Designing an antibody Fv against a Parcubacteria mRNA interferase

The chemical problem at this site is to satisfy different kinds of surface with a single binder. The target, an mRNA interferase from the Parcubacteria group, offers a helix that mixes greasy and charged side chains, an acidic tail, and a loop and neighbouring strands where hydrophobic groups lie among polar ones. Covering the nonpolar parts is useful only if the nearby charges and backbone groups keep their water or find new partners.

Target sequence: MRTSRIPSRGDIVRVTFHPTRGHEQTGMRPAVVVSHKEFNEKCGLAIVVPITSKIKGYSNEVTIASKHVRGVALTAHVRSIDWKDRQVVFVGECPLPALRSIQEMLVSYIESEV

Starting Fv: VH: DVQLQESGPSLVKPSQTLSLTCSVTGDEFYNPVISWIRKFPGNRLEYMGYVIGEANTYYNPSLKSRISITRDTSKNQYYLDLNSVTTEDTATYYCANANLAYWGQGTLVTVSA VL: DIVLTQSPATLSVTPGNSVSLSCRASQSVSIFRHWYQQKSHESPRLLIKYIRRLESGIPSRFRGRGRGTRFRLSINSVETEDFGMYFCQQHEKGLVTFGGGTKLEIK

All structures and outcomes here are computed, with each mutation's effect inferred from the predicted interface and none measured. Numbering is sequential along each chain. Binder residues carry a VH or VL label, and the others belong to the target.

In the starting model, VL I31, F32 and Y50 cover the target helix around M105, S108 and Y109. VL K49 forms a salt bridge with E104, while VL R52 and R53 pair with E111 in the tail. VH Y30, V33 and I52 rest against P95, T63 and I55, respectively. Each candidate is made from the working design, the best so far, and compared with it.

1. VH P32G likely makes the Fv a tighter binder. The proline in CDR-H1 has no consistent contact with the target, and the glycine only grazes T63, while VH Y30 leaves P95. So little new contact hardly explains the gain; perhaps removing the proline ring lets the loop settle more comfortably. The mutation enters the working design.

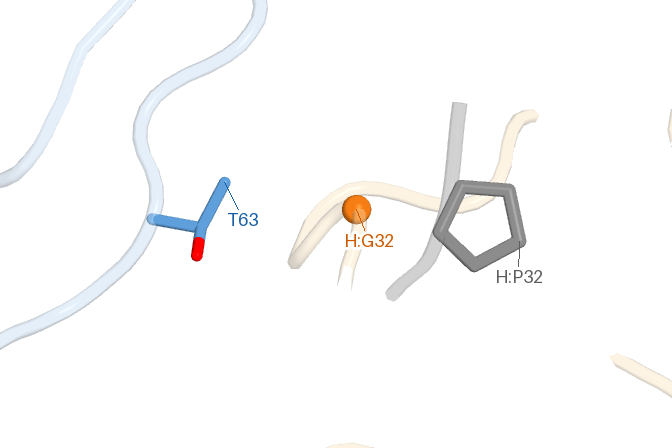
VH P32G near target T63, with the old binder laid onto the new pose; in the close-ups, old side chains are gray, new ones orange and target residues blue. The close-ups each come from a single predicted structure, whose polar contacts are dashed; the text counts only contacts that most of the models share.

2. Bearing VH N31R and VL Y50K, the Fv is predicted to bind far less strongly. VH N31 only brushes T63, but VL Y50, in CDR-L2, lies across E104, M105 and S108. The candidate cannot be placed reliably, so its contacts are unknown. Lysine might seem to suit E104, yet it lacks the ring's broad face for covering methionine. That is a plausible cause, although the bulky new arginine could also be responsible.

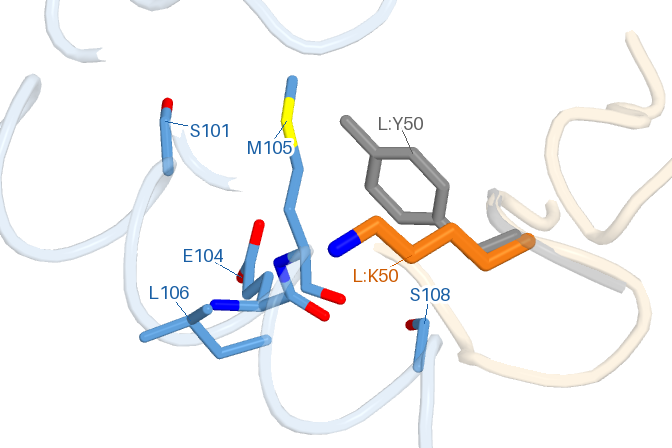
VL Y50K beside target S101, E104, M105, L106 and S108, with the variant laid onto the earlier pose.

3. Were the Fv to take on VL I31L and VL R52S, the expected result would be a large loss of binding. VL I31, in CDR-L1, sits against S108 and Y109, and VL R52, in CDR-L2, pairs with E111 and hydrogen-bonds to the S112 backbone. No dependable pose emerges. Leucine moves the side-chain branch and serine gives up both charge and reach, so either could be at fault.

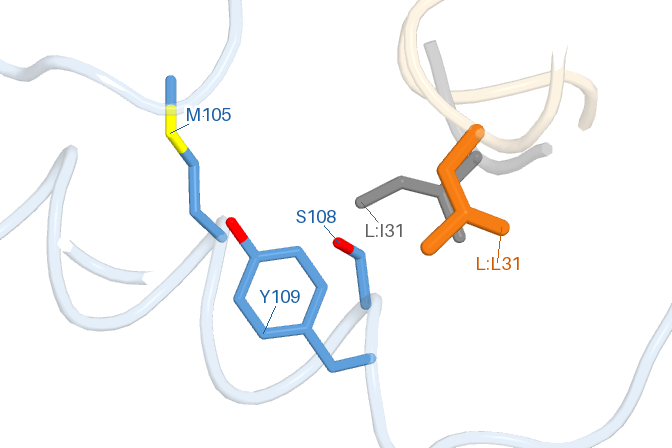
VL I31L with target M105, S108 and Y109.

4. Next come VH Y30T and VL F32L, and predicted affinity falls sharply. The tyrosine now rests on P97 and the phenylalanine on S59 in the target loop. Both flat rings give way to smaller branched groups, which may cover these surfaces poorly, but the modelled complex is too uncertain to say which loss matters.

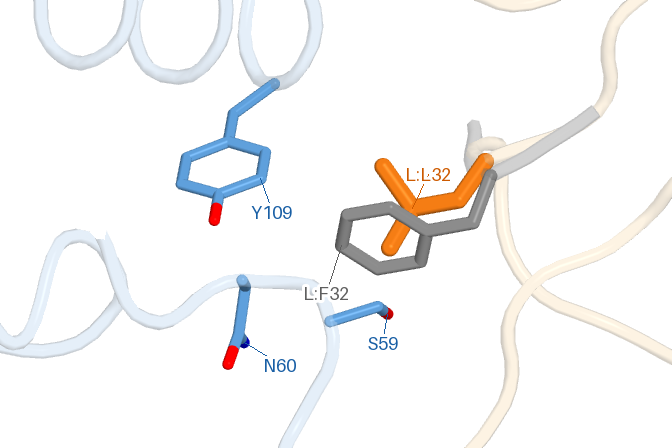
VL F32L with target S59, N60 and Y109.

5. With VL Y50H and VL R52N, modelled engagement of the target wanes greatly. Histidine offers the helix at E104, M105 and S108 a smaller, more polar ring, and asparagine cannot reproduce the salt bridge to E111. The candidate has no trustworthy pose, and the effects of these CDR-L2 mutations cannot be separated.

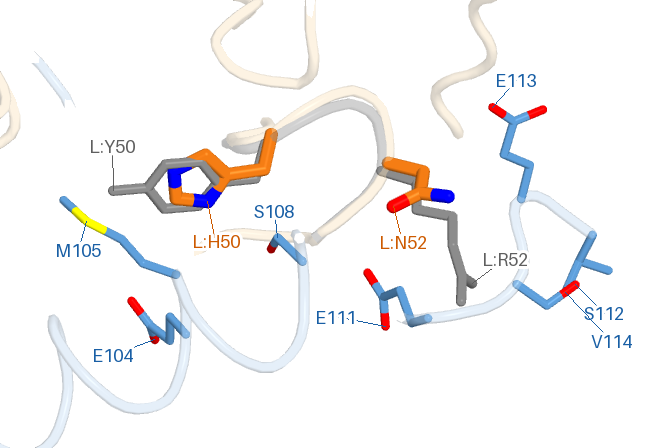
VL R52N and VL Y50H near target E104, M105, S108 and E111 to V114, with the variant laid onto the earlier pose.

6. VH G53I likely leaves the Fv neither tighter nor looser. The glycine in CDR-H2 has no regular partner, whereas isoleucine reaches I55 and R70. There is evidently room for a side chain, but the added contact may only repay the cost of restricting a flexible backbone. The working design keeps its glycine.

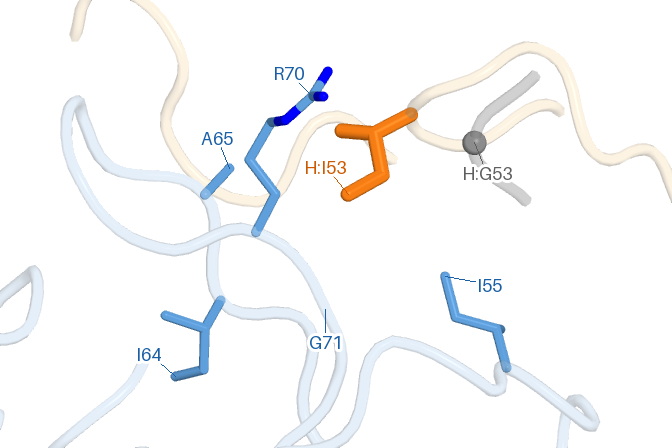
VH G53I among target I55, I64, A65, R70 and G71.

7. Bearing VL I31T and VL R52K, the Fv is predicted to bind with about the same strength. Threonine gives up the contact with Y109 but stays against S108 and hydrogen-bonds to it. Lysine lies along E111 without the salt bridge and bonds to the backbone of S112 and V114, while VL F32 picks up N60. Keeping a β-branched residue at VL 31 and a long cation at VL 52 may be why the pair is tolerated, though opposing effects could also cancel. Neither is adopted.

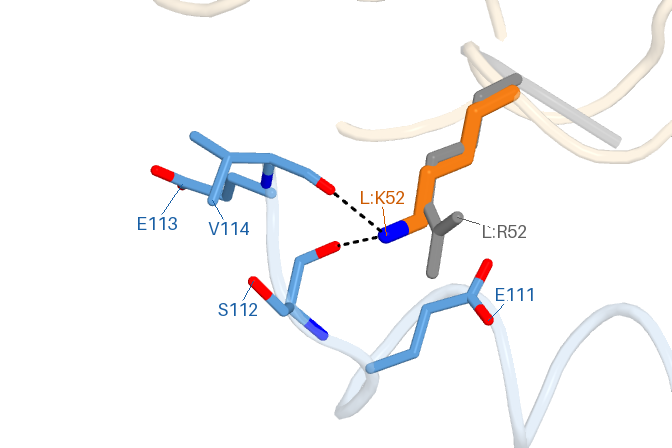
VL R52K beside target E111, S112, E113 and V114.

8. Were the Fv to take on VH Y30D and VH N56Y, the predicted result would be improved binding. Aspartate drops the tyrosine's contact with P97 and finds no lasting replacement. In CDR-H2, VH N56 offers just a hydrogen bond to the I55 backbone, whereas the new tyrosine spreads along I55, K56 and G57 and bonds to the K56 backbone. A ring with a polar tip suits such an exposed loop and is the likelier source of the gain, but it is not tested alone. Both mutations are carried forward.

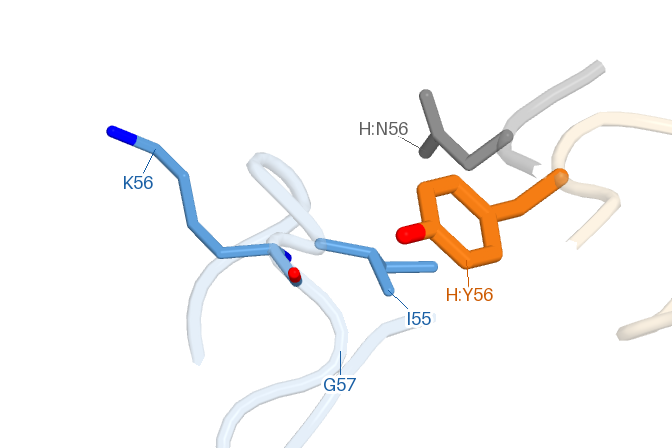
VH N56Y against target I55, K56 and G57.

9. For VH G53I with VH E54N, computed affinity holds about level. Neither original residue has a persistent contact. Isoleucine now only skims A65 and R70, and asparagine settles against R70, although it removes a negative charge from that arginine's neighbourhood. These modest contacts bring no clear benefit, and the working design stands.

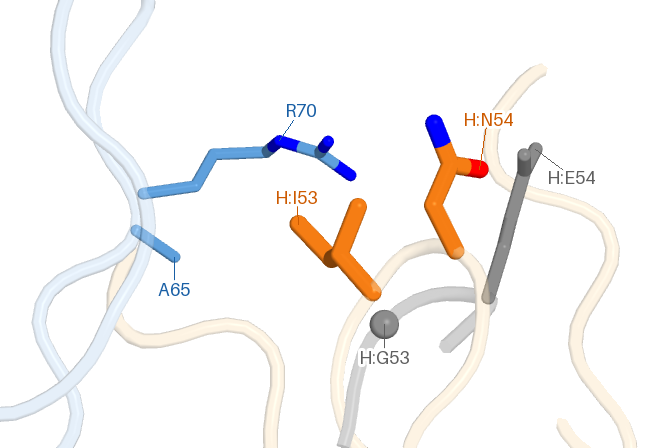
VH G53I and VH E54N near target A65 and R70.

10. With VH Y56F and VL K49N, predicted engagement drops steeply, and the Fv finds no convincing placement. Phenylalanine keeps the ring that covers I55 to G57 but lacks the hydroxyl, a possible partner for the K56 backbone. Asparagine removes the framework lysine's salt bridge to E104. Polar anchors on both chains are thus put at risk together, and either may matter.

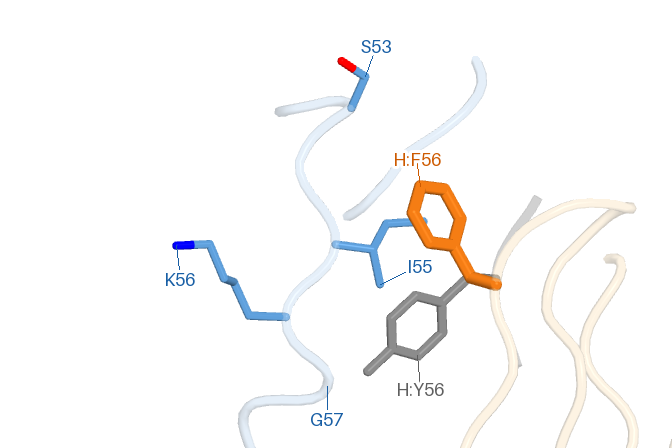
VH Y56F by target S53, I55, K56 and G57, with the variant laid onto the earlier pose.

11. VL Y50N with VL G94L likely makes the Fv a much looser binder. Asparagine is too small to cover E104, M105 and S108 as tyrosine does. In CDR-L3, the backbone of VL G94 hydrogen-bonds to S59, an arrangement leucine could distort. No reliable pose is available to check either idea. Every replacement of VL Y50 so far has fared badly, though always alongside another mutation.

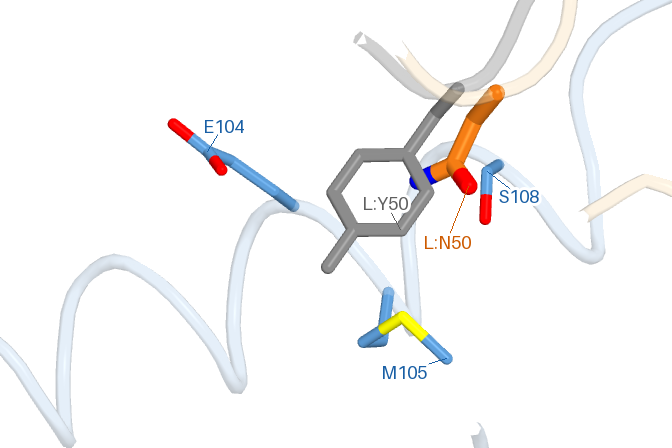
VL Y50N with target E104, M105 and S108.

12. Bearing VH Y56G and VL R53Y, the Fv is expected to bind far more weakly, and its position on the target becomes uncertain. Glycine removes the whole side chain lying along I55, K56 and G57. VL R53 leans on E104 and pairs with E111, and a neutral tyrosine cannot supply that charge complement. Either loss could account for the result.

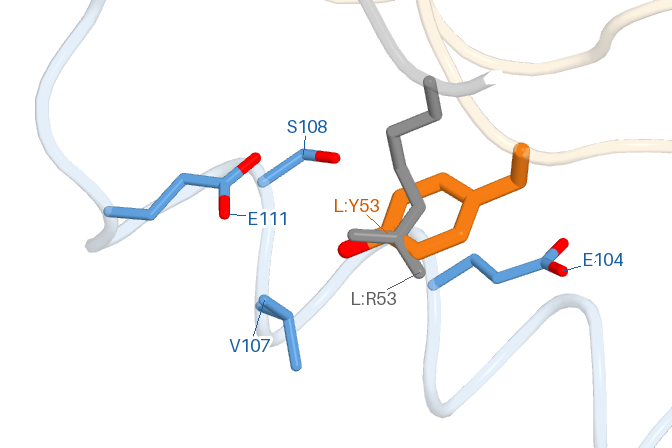
VL R53Y among target E104, V107, S108 and E111.

13. Were the Fv to take on VL R52N alone, the predicted result would be a loss of binding. The arginine's salt bridge to E111 and hydrogen bond to the S112 backbone give way to glancing contacts with S112 and E113. VL F32 gains N60, but the backbones of VL K93 and G94 lose their bonds to S59. Since lysine was tolerated in candidate 7 without the salt bridge, the position probably needs reach and positive charge more than one particular ion pair.

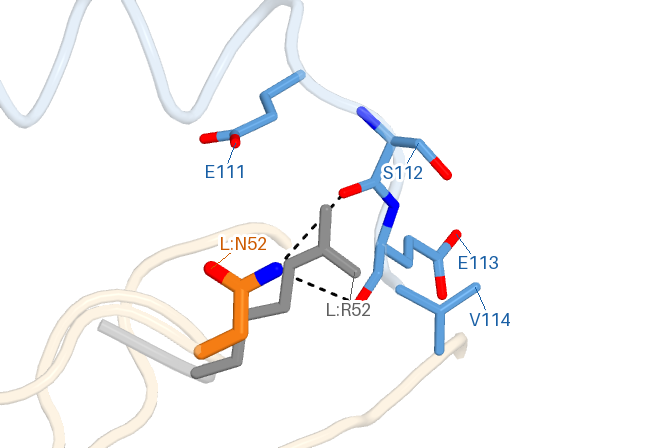
VL R52N beside target E111, S112, E113 and V114.

14. The next pair is VH G32V and VL K49R, and computed affinity worsens greatly, leaving no credible pose. VH G32 has no stable contact to lose, but valine would restrict the loop again, as proline presumably did. Arginine keeps the charge of VL K49, yet its larger, flat end may fit poorly against E104. Neither explanation is isolated.

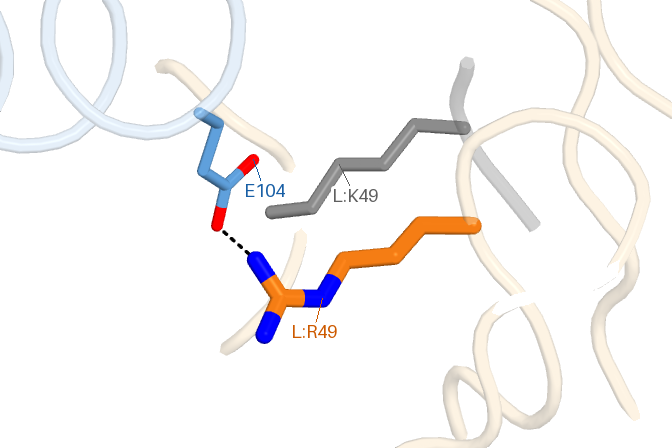
VL K49R next to target E104.

15. With VH G53I and VL K93G, modelled engagement intensifies. Isoleucine fills a previously untouched space against T63, A65, R70 and G71. In CDR-L3, glycine trades the lysine's backbone bond to S59 for light contact with G57 and S59. VL H91 and G94 also lose backbone bonds to S59, although VL H91 now rests against it; VL F32 gains N60 and VH D30 reaches P95. Isoleucine gave no gain in candidates 6 and 9, so a more flexible CDR-L3 may help it seat, but the glycine is never tested alone. Both join the working design.

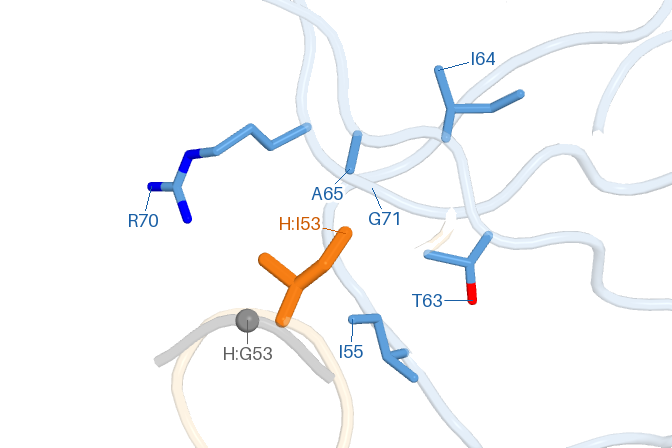
VH G53I among target I55, T63, I64, A65, R70 and G71.

16. VL I31L alone likely makes the Fv a far looser binder. Leucine meets S108 and Y109 just as isoleucine does, so the local contacts do not explain the drop. Elsewhere, VH D30 leaves P95 and framework VL R67 loses a salt bridge to E113, suggesting that the altered branching shifts the Fv. This fits the tolerance of β-branched threonine in candidate 7, and suggests that leucine could have been enough to spoil candidate 3.

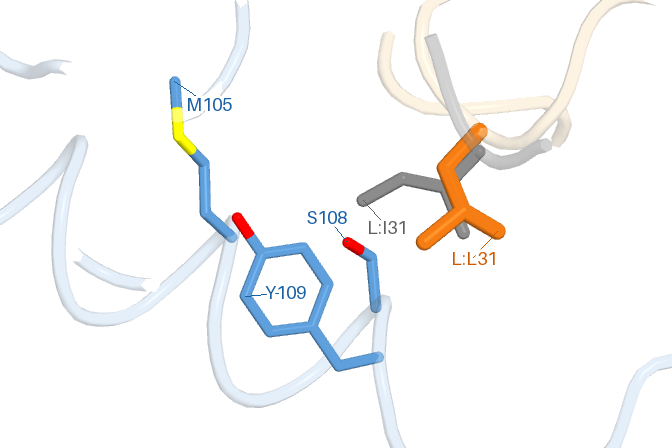
VL I31L against target M105, S108 and Y109.

17. Bearing VH N31S and VH I53L, the Fv is predicted to bind more strongly. Asparagine brushes T63 and A65, and serine only T63. Leucine keeps T63 and R70 but exchanges A65 and G71 for I55, a good hydrophobic partner. VH Y50 gains a hydrogen bond to the G57 backbone, while VH D30 leaves P95. A better fit of CDR-H2 is a reasonable inference, though serine may contribute. Both mutations are kept.

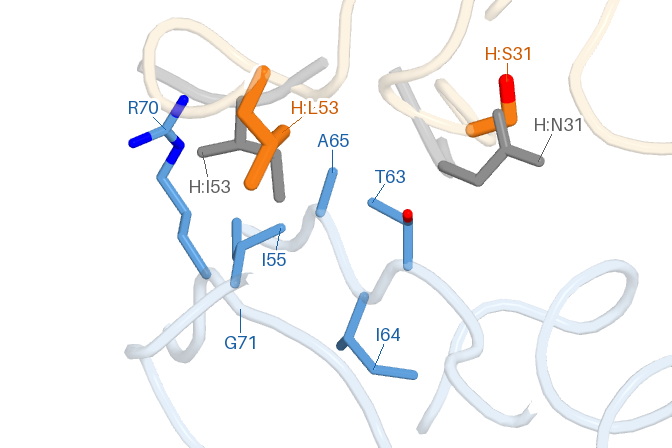
VH I53L and VH N31S near target I55, T63, I64, A65, R70 and G71.

Candidate 17 is the best design overall, carrying VH Y30D, N31S, P32G, G53L and N56Y with VL K93G. Its predicted binding is far better than that of the starting Fv, although the modelled interface is only moderately certain.

Final Fv: VH: DVQLQESGPSLVKPSQTLSLTCSVTGDEFDSGVISWIRKFPGNRLEYMGYVILEAYTYYNPSLKSRISITRDTSKNQYYLDLNSVTTEDTATYYCANANLAYWGQGTLVTVSA VL: DIVLTQSPATLSVTPGNSVSLSCRASQSVSIFRHWYQQKSHESPRLLIKYIRRLESGIPSRFRGRGRGTRFRLSINSVETEDFGMYFCQQHEGGLVTFGGGTKLEIK

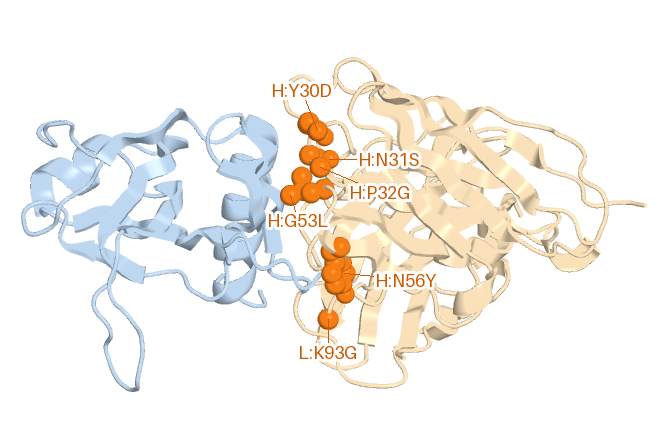
The final complex, with the target pale blue, the binder pale orange and side chains that differ from the start shown as orange spheres.

Along the target's helix and tail, the predictions favor keeping the original VL chemistry. That means tyrosine at VL 50 over E104, M105 and S108, a β-branched residue at VL 31 against S108, and an aromatic ring at VL 32 between Y109 and the loop at S59 and N60. The glutamates call for long cations, with VL K49 at E104, VL R52 and R53 at E111, and VL R67 at E113. The evidence is most direct for VL 31 and 52, the rest coming from paired mutations or modelled contacts.

On the loop and strands, the predictions favor aliphatic side chains at VH 33, 52 and 53 around I55 and T63, with VH E54 pairing with R70. Tyrosines at VH 56 and 50 meet the backbone of K56 and G57, and glycines at VH 32 and VL 93 probably ease the fit. They argue against leucine at VL 31 and short neutral residues at VL 52 and, less conclusively, against shrinking the interface rings or altering the cations at VL 49 and 53.